The binder covers a mostly helical surface of a DUF222 domain-containing protein, where charged and polar side chains surround two glycines and a few aromatic rings, with a loop at one edge.

Target sequence: MSDDREKMLADHRRPEGVSDETVEAVGSVSEALEWVERARGALYNFHQMMGRADLTLGEAADALRDAGHPDEADELERNVVGRNVLEGRWTFQIVEDFDDGYWTTVRDHERRIRERLMDGRRHVFEAEMKEDRRTHGRRGHEARP

Starting minibinder, 63 residues: SEYSREELLAIARALAEYIRKRFGDDPFVMQTVNGLQRMAEEVDSPDVVEFFVQLLLNIARNN

Predicted structure:
Amino acid sequence: MSDDREKMLADHRRPEGVSDETVEAVGSVSEALEWVERARGALYNFHQMMGRADLTLGEAADALRDAGHPDEADELERNVVGRNVLEGRWTFQIVEDFDDGYWTTVRDHERRIRERLMDGRRHVFEAEMKEDRRTHGRRGHEARP
Amino acid sequence: SEYSREELLAIARALAEYIRKRFGDDPFVMQTVNGLQRMAEEVDSPDVVEFFVQLLLNIARNN
């Protein structure tokens, strides 16, 4: 076994004396963080798309005016263009508040739980599931067909 | 995922560079693509990096 493979296996092996229930529970915390990480990316996309929408609404108001519809253009400009998505907040502020508050909190708690219960080892549950599928598949392959 | 984290990061970086060259005059696109690349580089899970690759693809296709 190469040194790289042995290190990889050791980095994902459960610590001595850790129960199956603890491995699964810590794995669930890390899985929840992965969903938060995905949602954080989607929040940045939301911010970009709202900026695009606002620019497009401004262009639409201009087009309405040029087409002879100044009342409708005035309505968009007065009530919609440049309007905050949430009362009192620009979308970049929503991103900053998420990053500084919720994101930091969940990330730090996941790290702390993993340090306390799993010696900081990452993806132990996933690694054990993948190894079980690989080993079980080989053993169970003869029994199926 | 059948790709390694490092392979997915290489794809994310290439997409981010493409987007910056094509849409770099849009400050919302720039802020988002730079943020997504930073996030991809910071997360450990290949599955999450793969999700960020999809978000970057959406930006490239929709702008």

Nothing here has been measured: the structures and all effects on binding come from computation. Each mutant is made from the best design so far, called the baseline, and compared with it.

## Mutant 1

Would Q31F+N63E make the binder better? Probably, yes, by prediction. In binder helix 2, Gln31 hydrogen-bonds to target His47, whereas Phe31 nestles against target Tyr44, His47 and Val95. At the binder's tip, Asn63 hydrogen-bonds to target Gln48 and Arg52, while Glu63 has only a backbone bond to the latter. Burying the ring plausibly helps, though the replacements are not tested separately. Both enter the baseline.

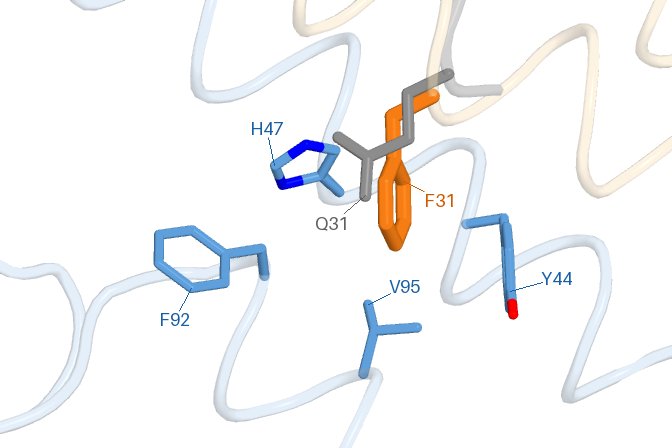
Q31F, with the old side chain gray, the new one orange, and target Tyr44, His47, Phe92 and Val95 blue. These views use one predicted model apiece and draw its polar contacts as dashes; only those that persist from model to model count as bonds in the text.

## Mutant 2

Is D44S binding stronger or weaker? Weaker, the model predicts. The binder's loop residue Asp44 rests against target Arg122 and His123, forming a salt bridge with the arginine. Neutral serine only grazes them, so the lost charge pairing probably matters.

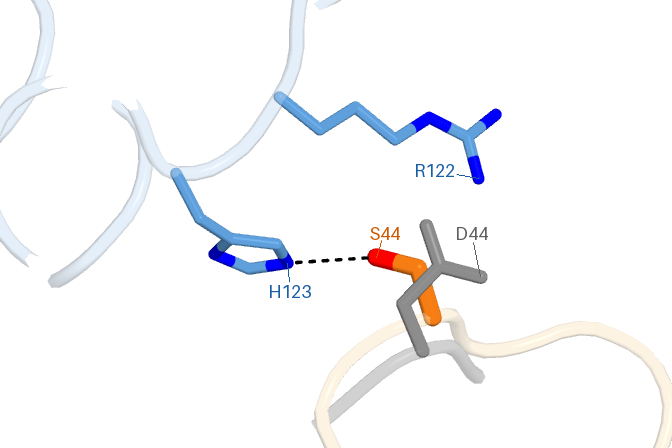
D44S beside target Arg122 and His123.

## Mutant 3

Does F52Y hold the target more tightly? Seemingly yes, as modelled. In binder helix 3, either ring lies against target Glu37 and Gly41, but tyrosine adds a hydrogen bond to the Glu37 backbone, which may anchor it. Elsewhere, binder Phe31 reaches target Phe92, and binder Arg38 bonds to target Tyr44 while nearing the like-charged Arg40. Binder Val29 and Met39 lose some packing. F52Y joins the baseline.

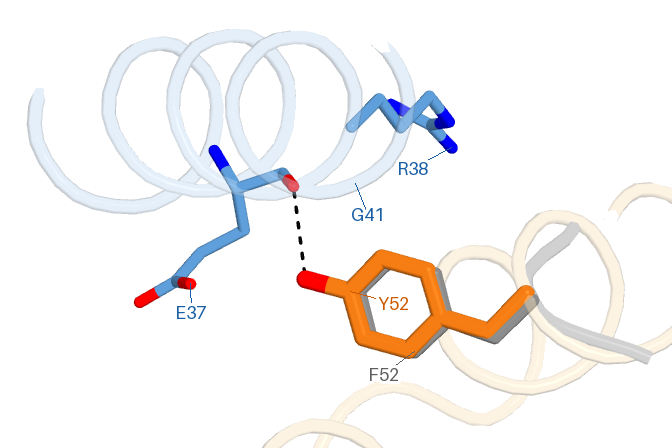
F52Y beside target Glu37, Arg38 and Gly41.

## Mutant 4

Does M39A+V43T outperform the baseline at binding? No, it is predicted to underperform. Met39 in binder helix 2 touches target Arg40 and Tyr44, but alanine reaches only Arg40. In the binder's loop, Thr43 trades valine's packing against target Glu37 for a hydrogen bond. Lost packing, also at binder Val48 and Ile59, may outweigh the new polar contacts.

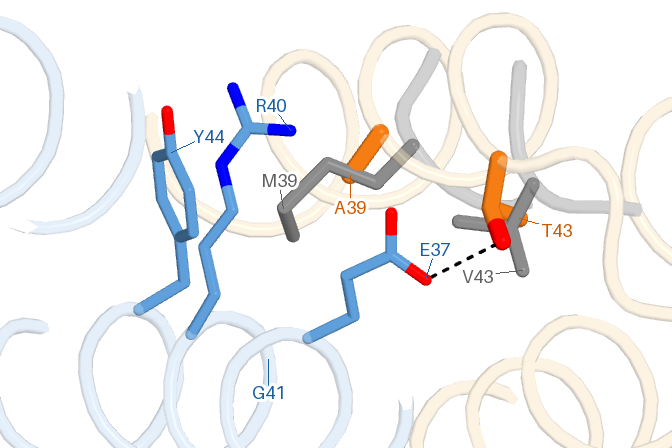
M39A+V43T beside target Glu37, Arg40, Gly41 and Tyr44.

## Mutant 5

In which direction does L36R shift affinity? Sharply downward, by prediction. Leu36 in binder helix 2 sits against target Gly41. The mutant cannot be placed reliably, so its contacts are unknown, but a long, charged side chain probably suits this close-packed spot poorly.

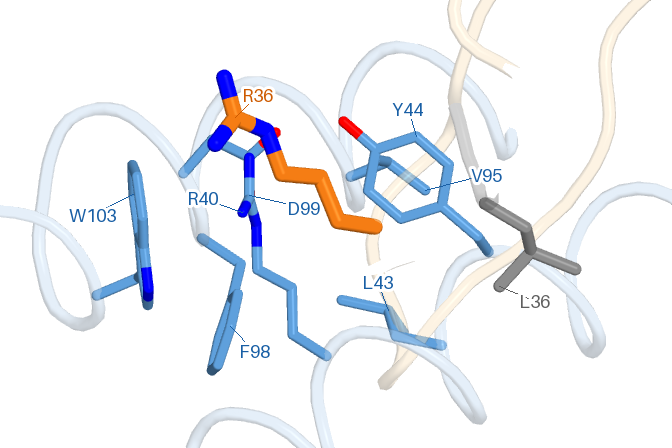
L36R laid onto the earlier design's pose, among target Arg40, Leu43, Tyr44, Val95, Phe98, Asp99 and Trp103.

## Mutant 6

Will F28Y+V43T+F51Y let the binder engage more strongly? Yes, stronger binding is expected. Like the phenylalanines they replace, binder Tyr28 covers target His47, Gln48 and Gly51, and binder Tyr51 leans on target Arg38. Binder Thr43 again hydrogen-bonds to target Glu37, and binder Ser45 gains a bond to target Glu34. These bonds may help, though no replacement earns the credit alone. All three enter the baseline.

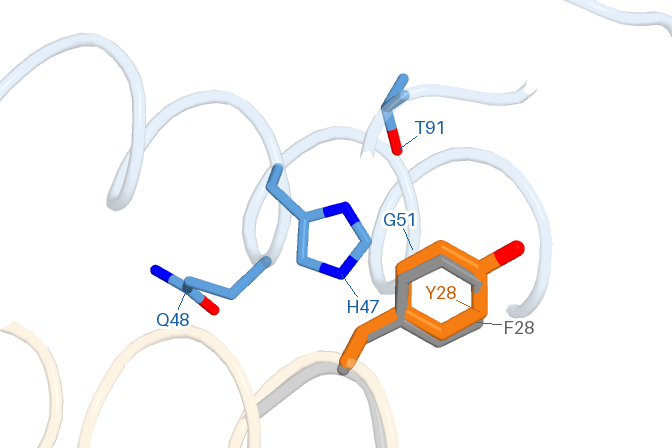
F28Y beside target His47, Gln48, Gly51 and Thr91.

## Mutant 7

Would L36Q+M39V improve the binder? Probably not; predicted binding looks far worse. Binder Gln36 exchanges leucine's packing against target Gly41 for hydrogen bonds to that residue's backbone and to target Asn45, and touches target Tyr44. Binder Val39 keeps target Arg40 but loses Tyr44. The new bonds may not repay the cost of stripping water from an amide.

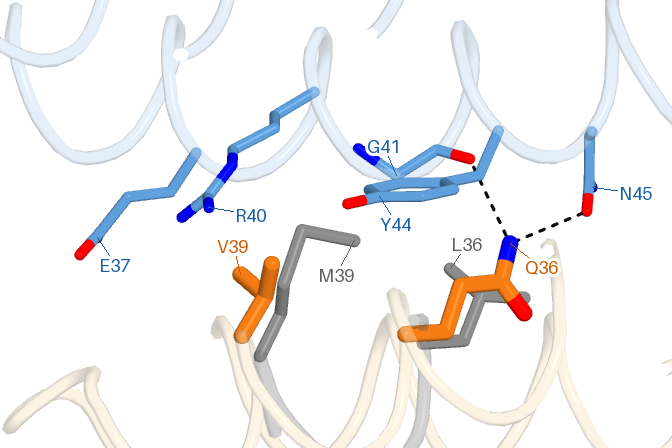
L36Q+M39V beside target Glu37, Arg40, Gly41, Tyr44 and Asn45.

## Mutant 8

Which word fits E63Y binding, stronger or weaker? Neither; it is computed to be about equal. Binder Glu63 hardly reaches target Arg52, while tyrosine lies against Arg52 and Gln48 and hydrogen-bonds to the latter. The added contacts bring no evident benefit, perhaps because a chain end is mobile. The baseline keeps Glu63.

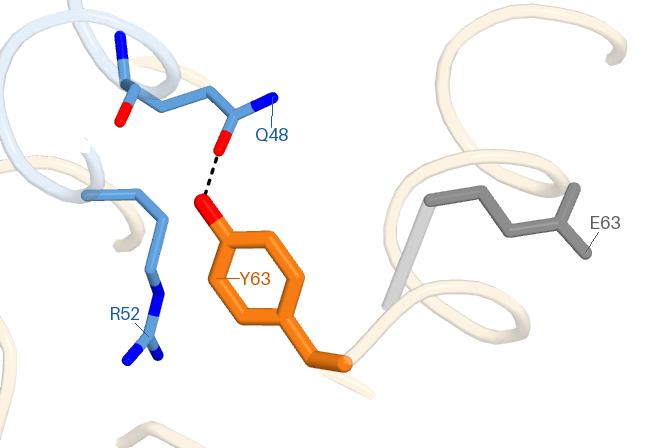
E63Y beside target Gln48 and Arg52, with the old binder laid onto the new pose.

## Mutant 9

Does Y28L+L55I grip the target more tightly? Seemingly not; its modelled grip loosens. In binder helix 2, Leu28 retains target Gly51 but gives up the ring's contacts with His47 and Gln48. In helix 3, Ile55 meets target Gly41 and Asn45 just as leucine does. The missing ring is the likelier cause.

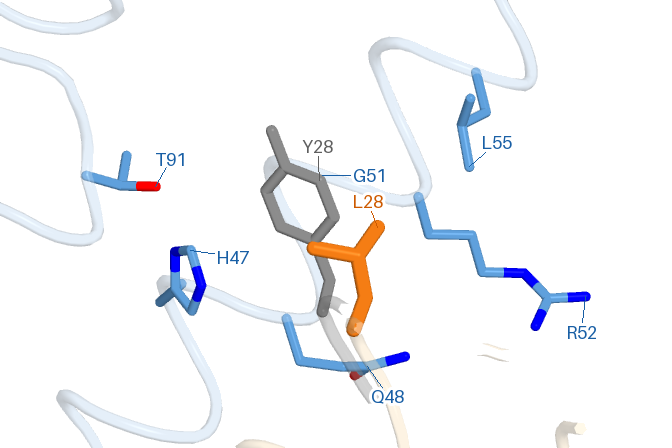
Y28L beside target His47, Gln48, Gly51, Arg52, Leu55 and Thr91.

## Mutant 10

Does L55H bind better than the baseline? No, it falls far short in the prediction. Binder Leu55 rests on target Gly41 and Asn45, whereas histidine contacts Gly41 and Ala42. A flat, polar ring probably fits this patch less well than an aliphatic side chain.

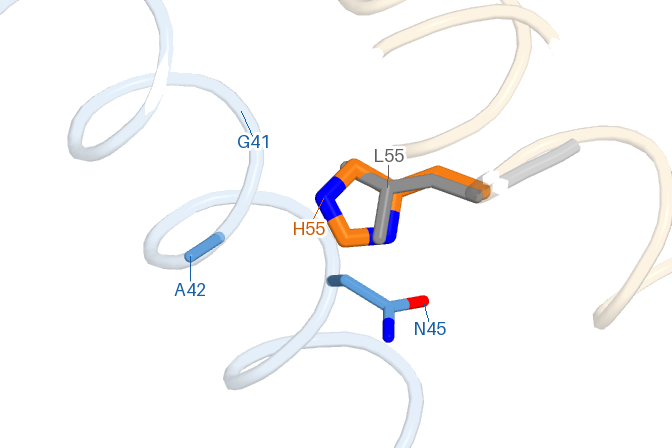
L55H beside target Gly41, Ala42 and Asn45.

## Mutant 11

Which way does V29S+F31V move affinity? Downward; a large drop is predicted. Binder position 29 only skims target Gln48 with either side chain. Binder Phe31, however, spans target Tyr44, His47, Phe92 and Val95, and valine keeps only His47. Vacating this largely hydrophobic patch probably explains much of the loss.

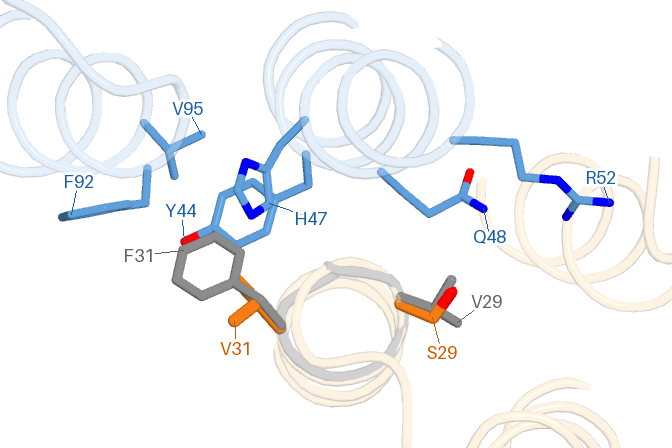
V29S+F31V beside target Tyr44, His47, Gln48, Arg52, Phe92 and Val95.

## Mutant 12

Will T43L+Y51L engage the target more strongly? No, less strongly, according to the model. Binder Leu43 touches target Glu37 but cannot make threonine's hydrogen bond, and binder Ser45 lets go of target Glu34. Binder Leu51 still meets target Arg38, without a ring to offer it. Either replacement could contribute.

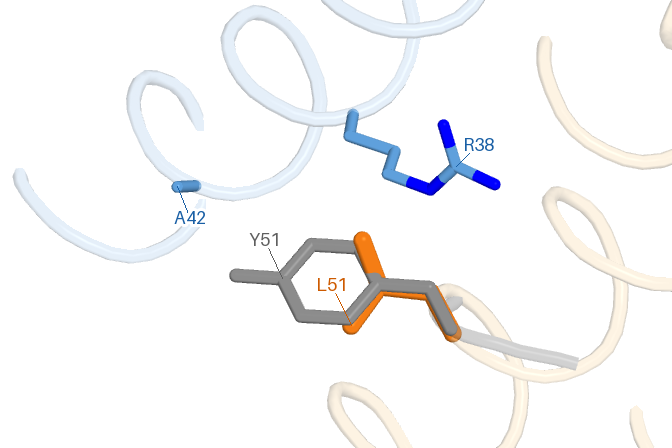
Y51L beside target Arg38 and Ala42.

## Mutant 13

Would D44A make a better binder? Probably not; computed binding looks worse. Binder Ala44 still touches target Arg122 but loses aspartate's salt bridge and its contact with His123. Neighbouring Thr43 also loses its bond to target Glu37. Together with D44S, this suggests the loop needs its negative charge.

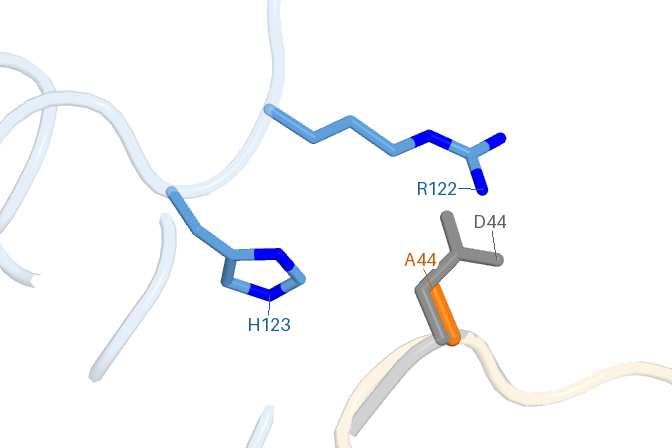
D44A beside target Arg122 and His123.

## Mutant 14

Is Y28W+F31Q+L55M binding stronger or weaker? Much weaker, by prediction. Binder Trp28 leaves target His47 and Gln48, lying over target Gly51, Arg52 and Leu55. Binder Gln31 swaps aromatic packing for hydrogen bonds to target Tyr44 and Gln48, and binder Met55 loses target Asn45. Binder Thr32 also loses its bonds to the target backbone, so the damage seems widely shared.

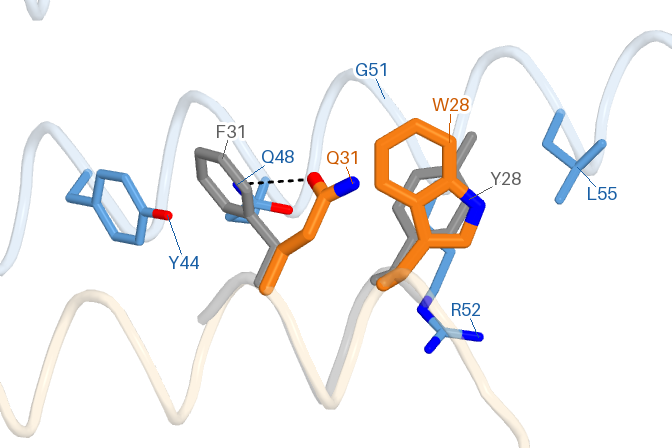
Y28W+F31Q beside target Tyr44, Gln48, Gly51, Arg52 and Leu55, with the old binder laid onto the new pose.

## Mutant 15

Does V29A+T43N+I59Q hold on more tightly? Seemingly not; its predicted grip loosens greatly. As before, binder position 29 brushes target Gln48, position 43 hydrogen-bonds to target Glu37, and position 59 presses on Gln48. These contacts do not explain the drop, although binder Ser45 and Val48 lose packing elsewhere.

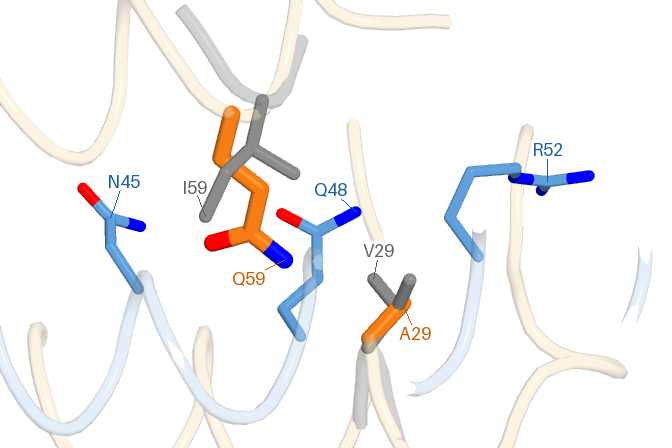
V29A+I59Q beside target Asn45, Gln48 and Arg52.

## Mutant 16

Does L55I alone outperform the baseline? No, they are predicted to bind alike. Both aliphatic side chains cover target Gly41 and Asn45, which points to Y28L as the costly half of Y28L+L55I. The baseline keeps Leu55.

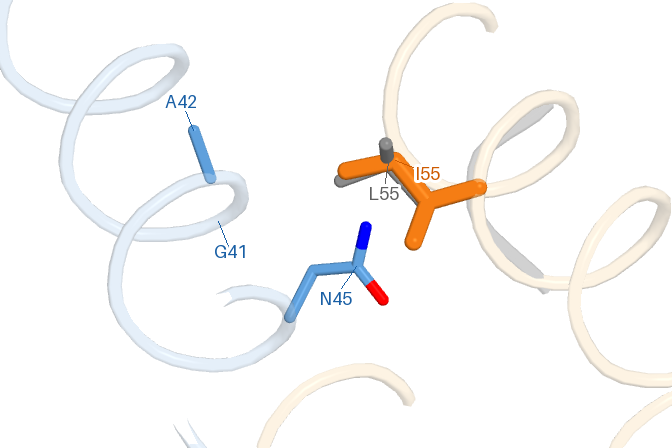
L55I beside target Gly41, Ala42 and Asn45.

## Mutant 17

Where does Y28R+R38E send affinity? Downward, the model suggests. Binder Arg28 keeps target Gln48 and Gly51 but loses His47. In binder helix 2, Glu38 removes a likely repulsion from target Arg40, yet forfeits the hydrogen bond to target Tyr44 and finds no lasting partner. Either loss may matter.

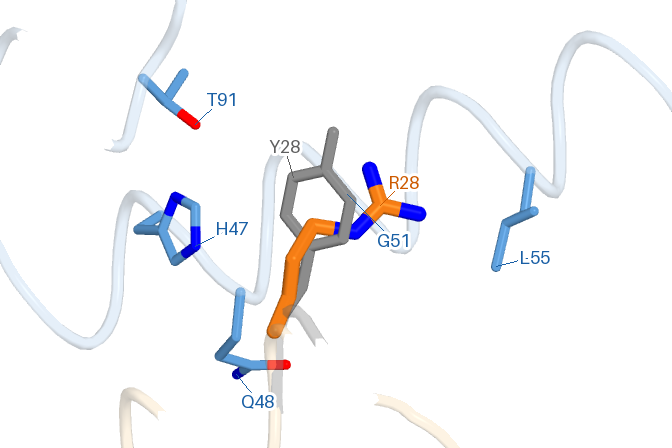
Y28R beside target His47, Gln48, Gly51, Leu55 and Thr91.

## Mutant 18

Will T32I+D47E+N62D let the binder engage more strongly? No, far weaker binding is expected. Thr32 in binder helix 2 hydrogen-bonds to the backbone of target Tyr44 and Gln48; isoleucine packs there but lacks the hydroxyl. Binder Asp47 only grazes target Arg38, whereas Glu47 approaches the like charges of target Glu34 and Glu126. Binder Asp62 loses asparagine's faint contact with target Arg52. Lost bonds and new repulsion plausibly combine.

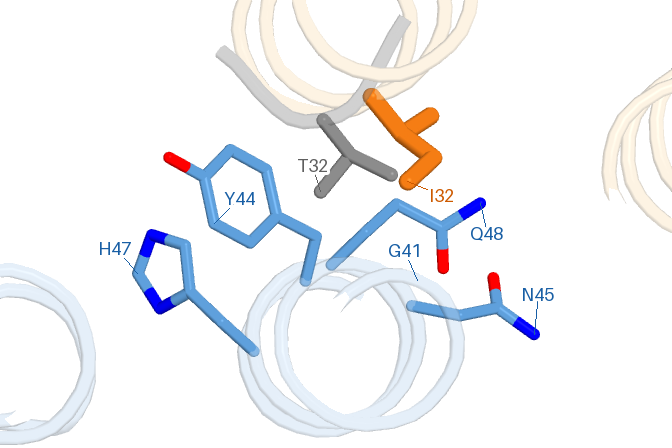
T32I beside target Gly41, Tyr44, Asn45, His47 and Gln48.

## What the target wants

The best design is mutant 6, carrying F28Y+Q31F+V43T+F51Y+F52Y+N63E. It is predicted to bind far better than the start, with a confidently modelled interface.

Final sequence: SEYSREELLAIARALAEYIRKRFGDDPYVMFTVNGLQRMAEETDSPDVVEYYVQLLLNIARNE

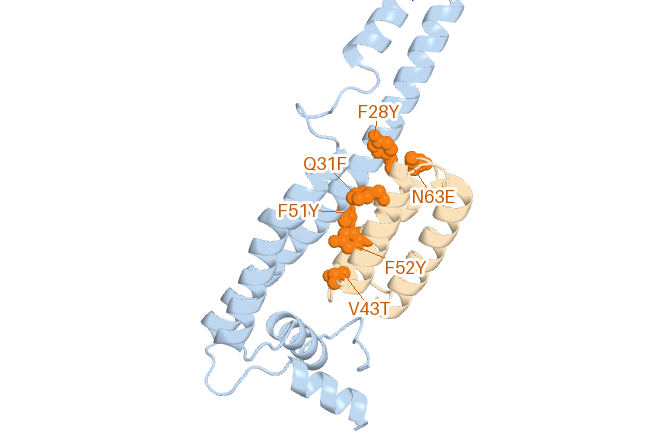
The final complex, with the target pale blue, the binder pale orange, and side chains that differ from the start as orange spheres.

The predictions favor aromatic rings at binder positions 28 and 31, both against target His47, with Phe31 also reaching target Tyr44, Phe92 and Val95. Over target Gly41 they favor aliphatic binder residues: Leu36, and leucine or isoleucine at 55. Binder Tyr52 combines packing with a hydrogen bond to the target backbone, and binder Asp44 supplies a negative charge for target Arg122. Evidence from combined replacements also supports keeping the binder's hydrogen-bonding Thr32 and Thr43, and its packing residues Met39, Tyr51 and Ile59.

The predictions disfavor polar or charged side chains at binder positions 36 and 55, giving up the rings at 28 and 31, and neutralizing position 44. Extra hydrogen bonds appear most useful when the existing packing survives.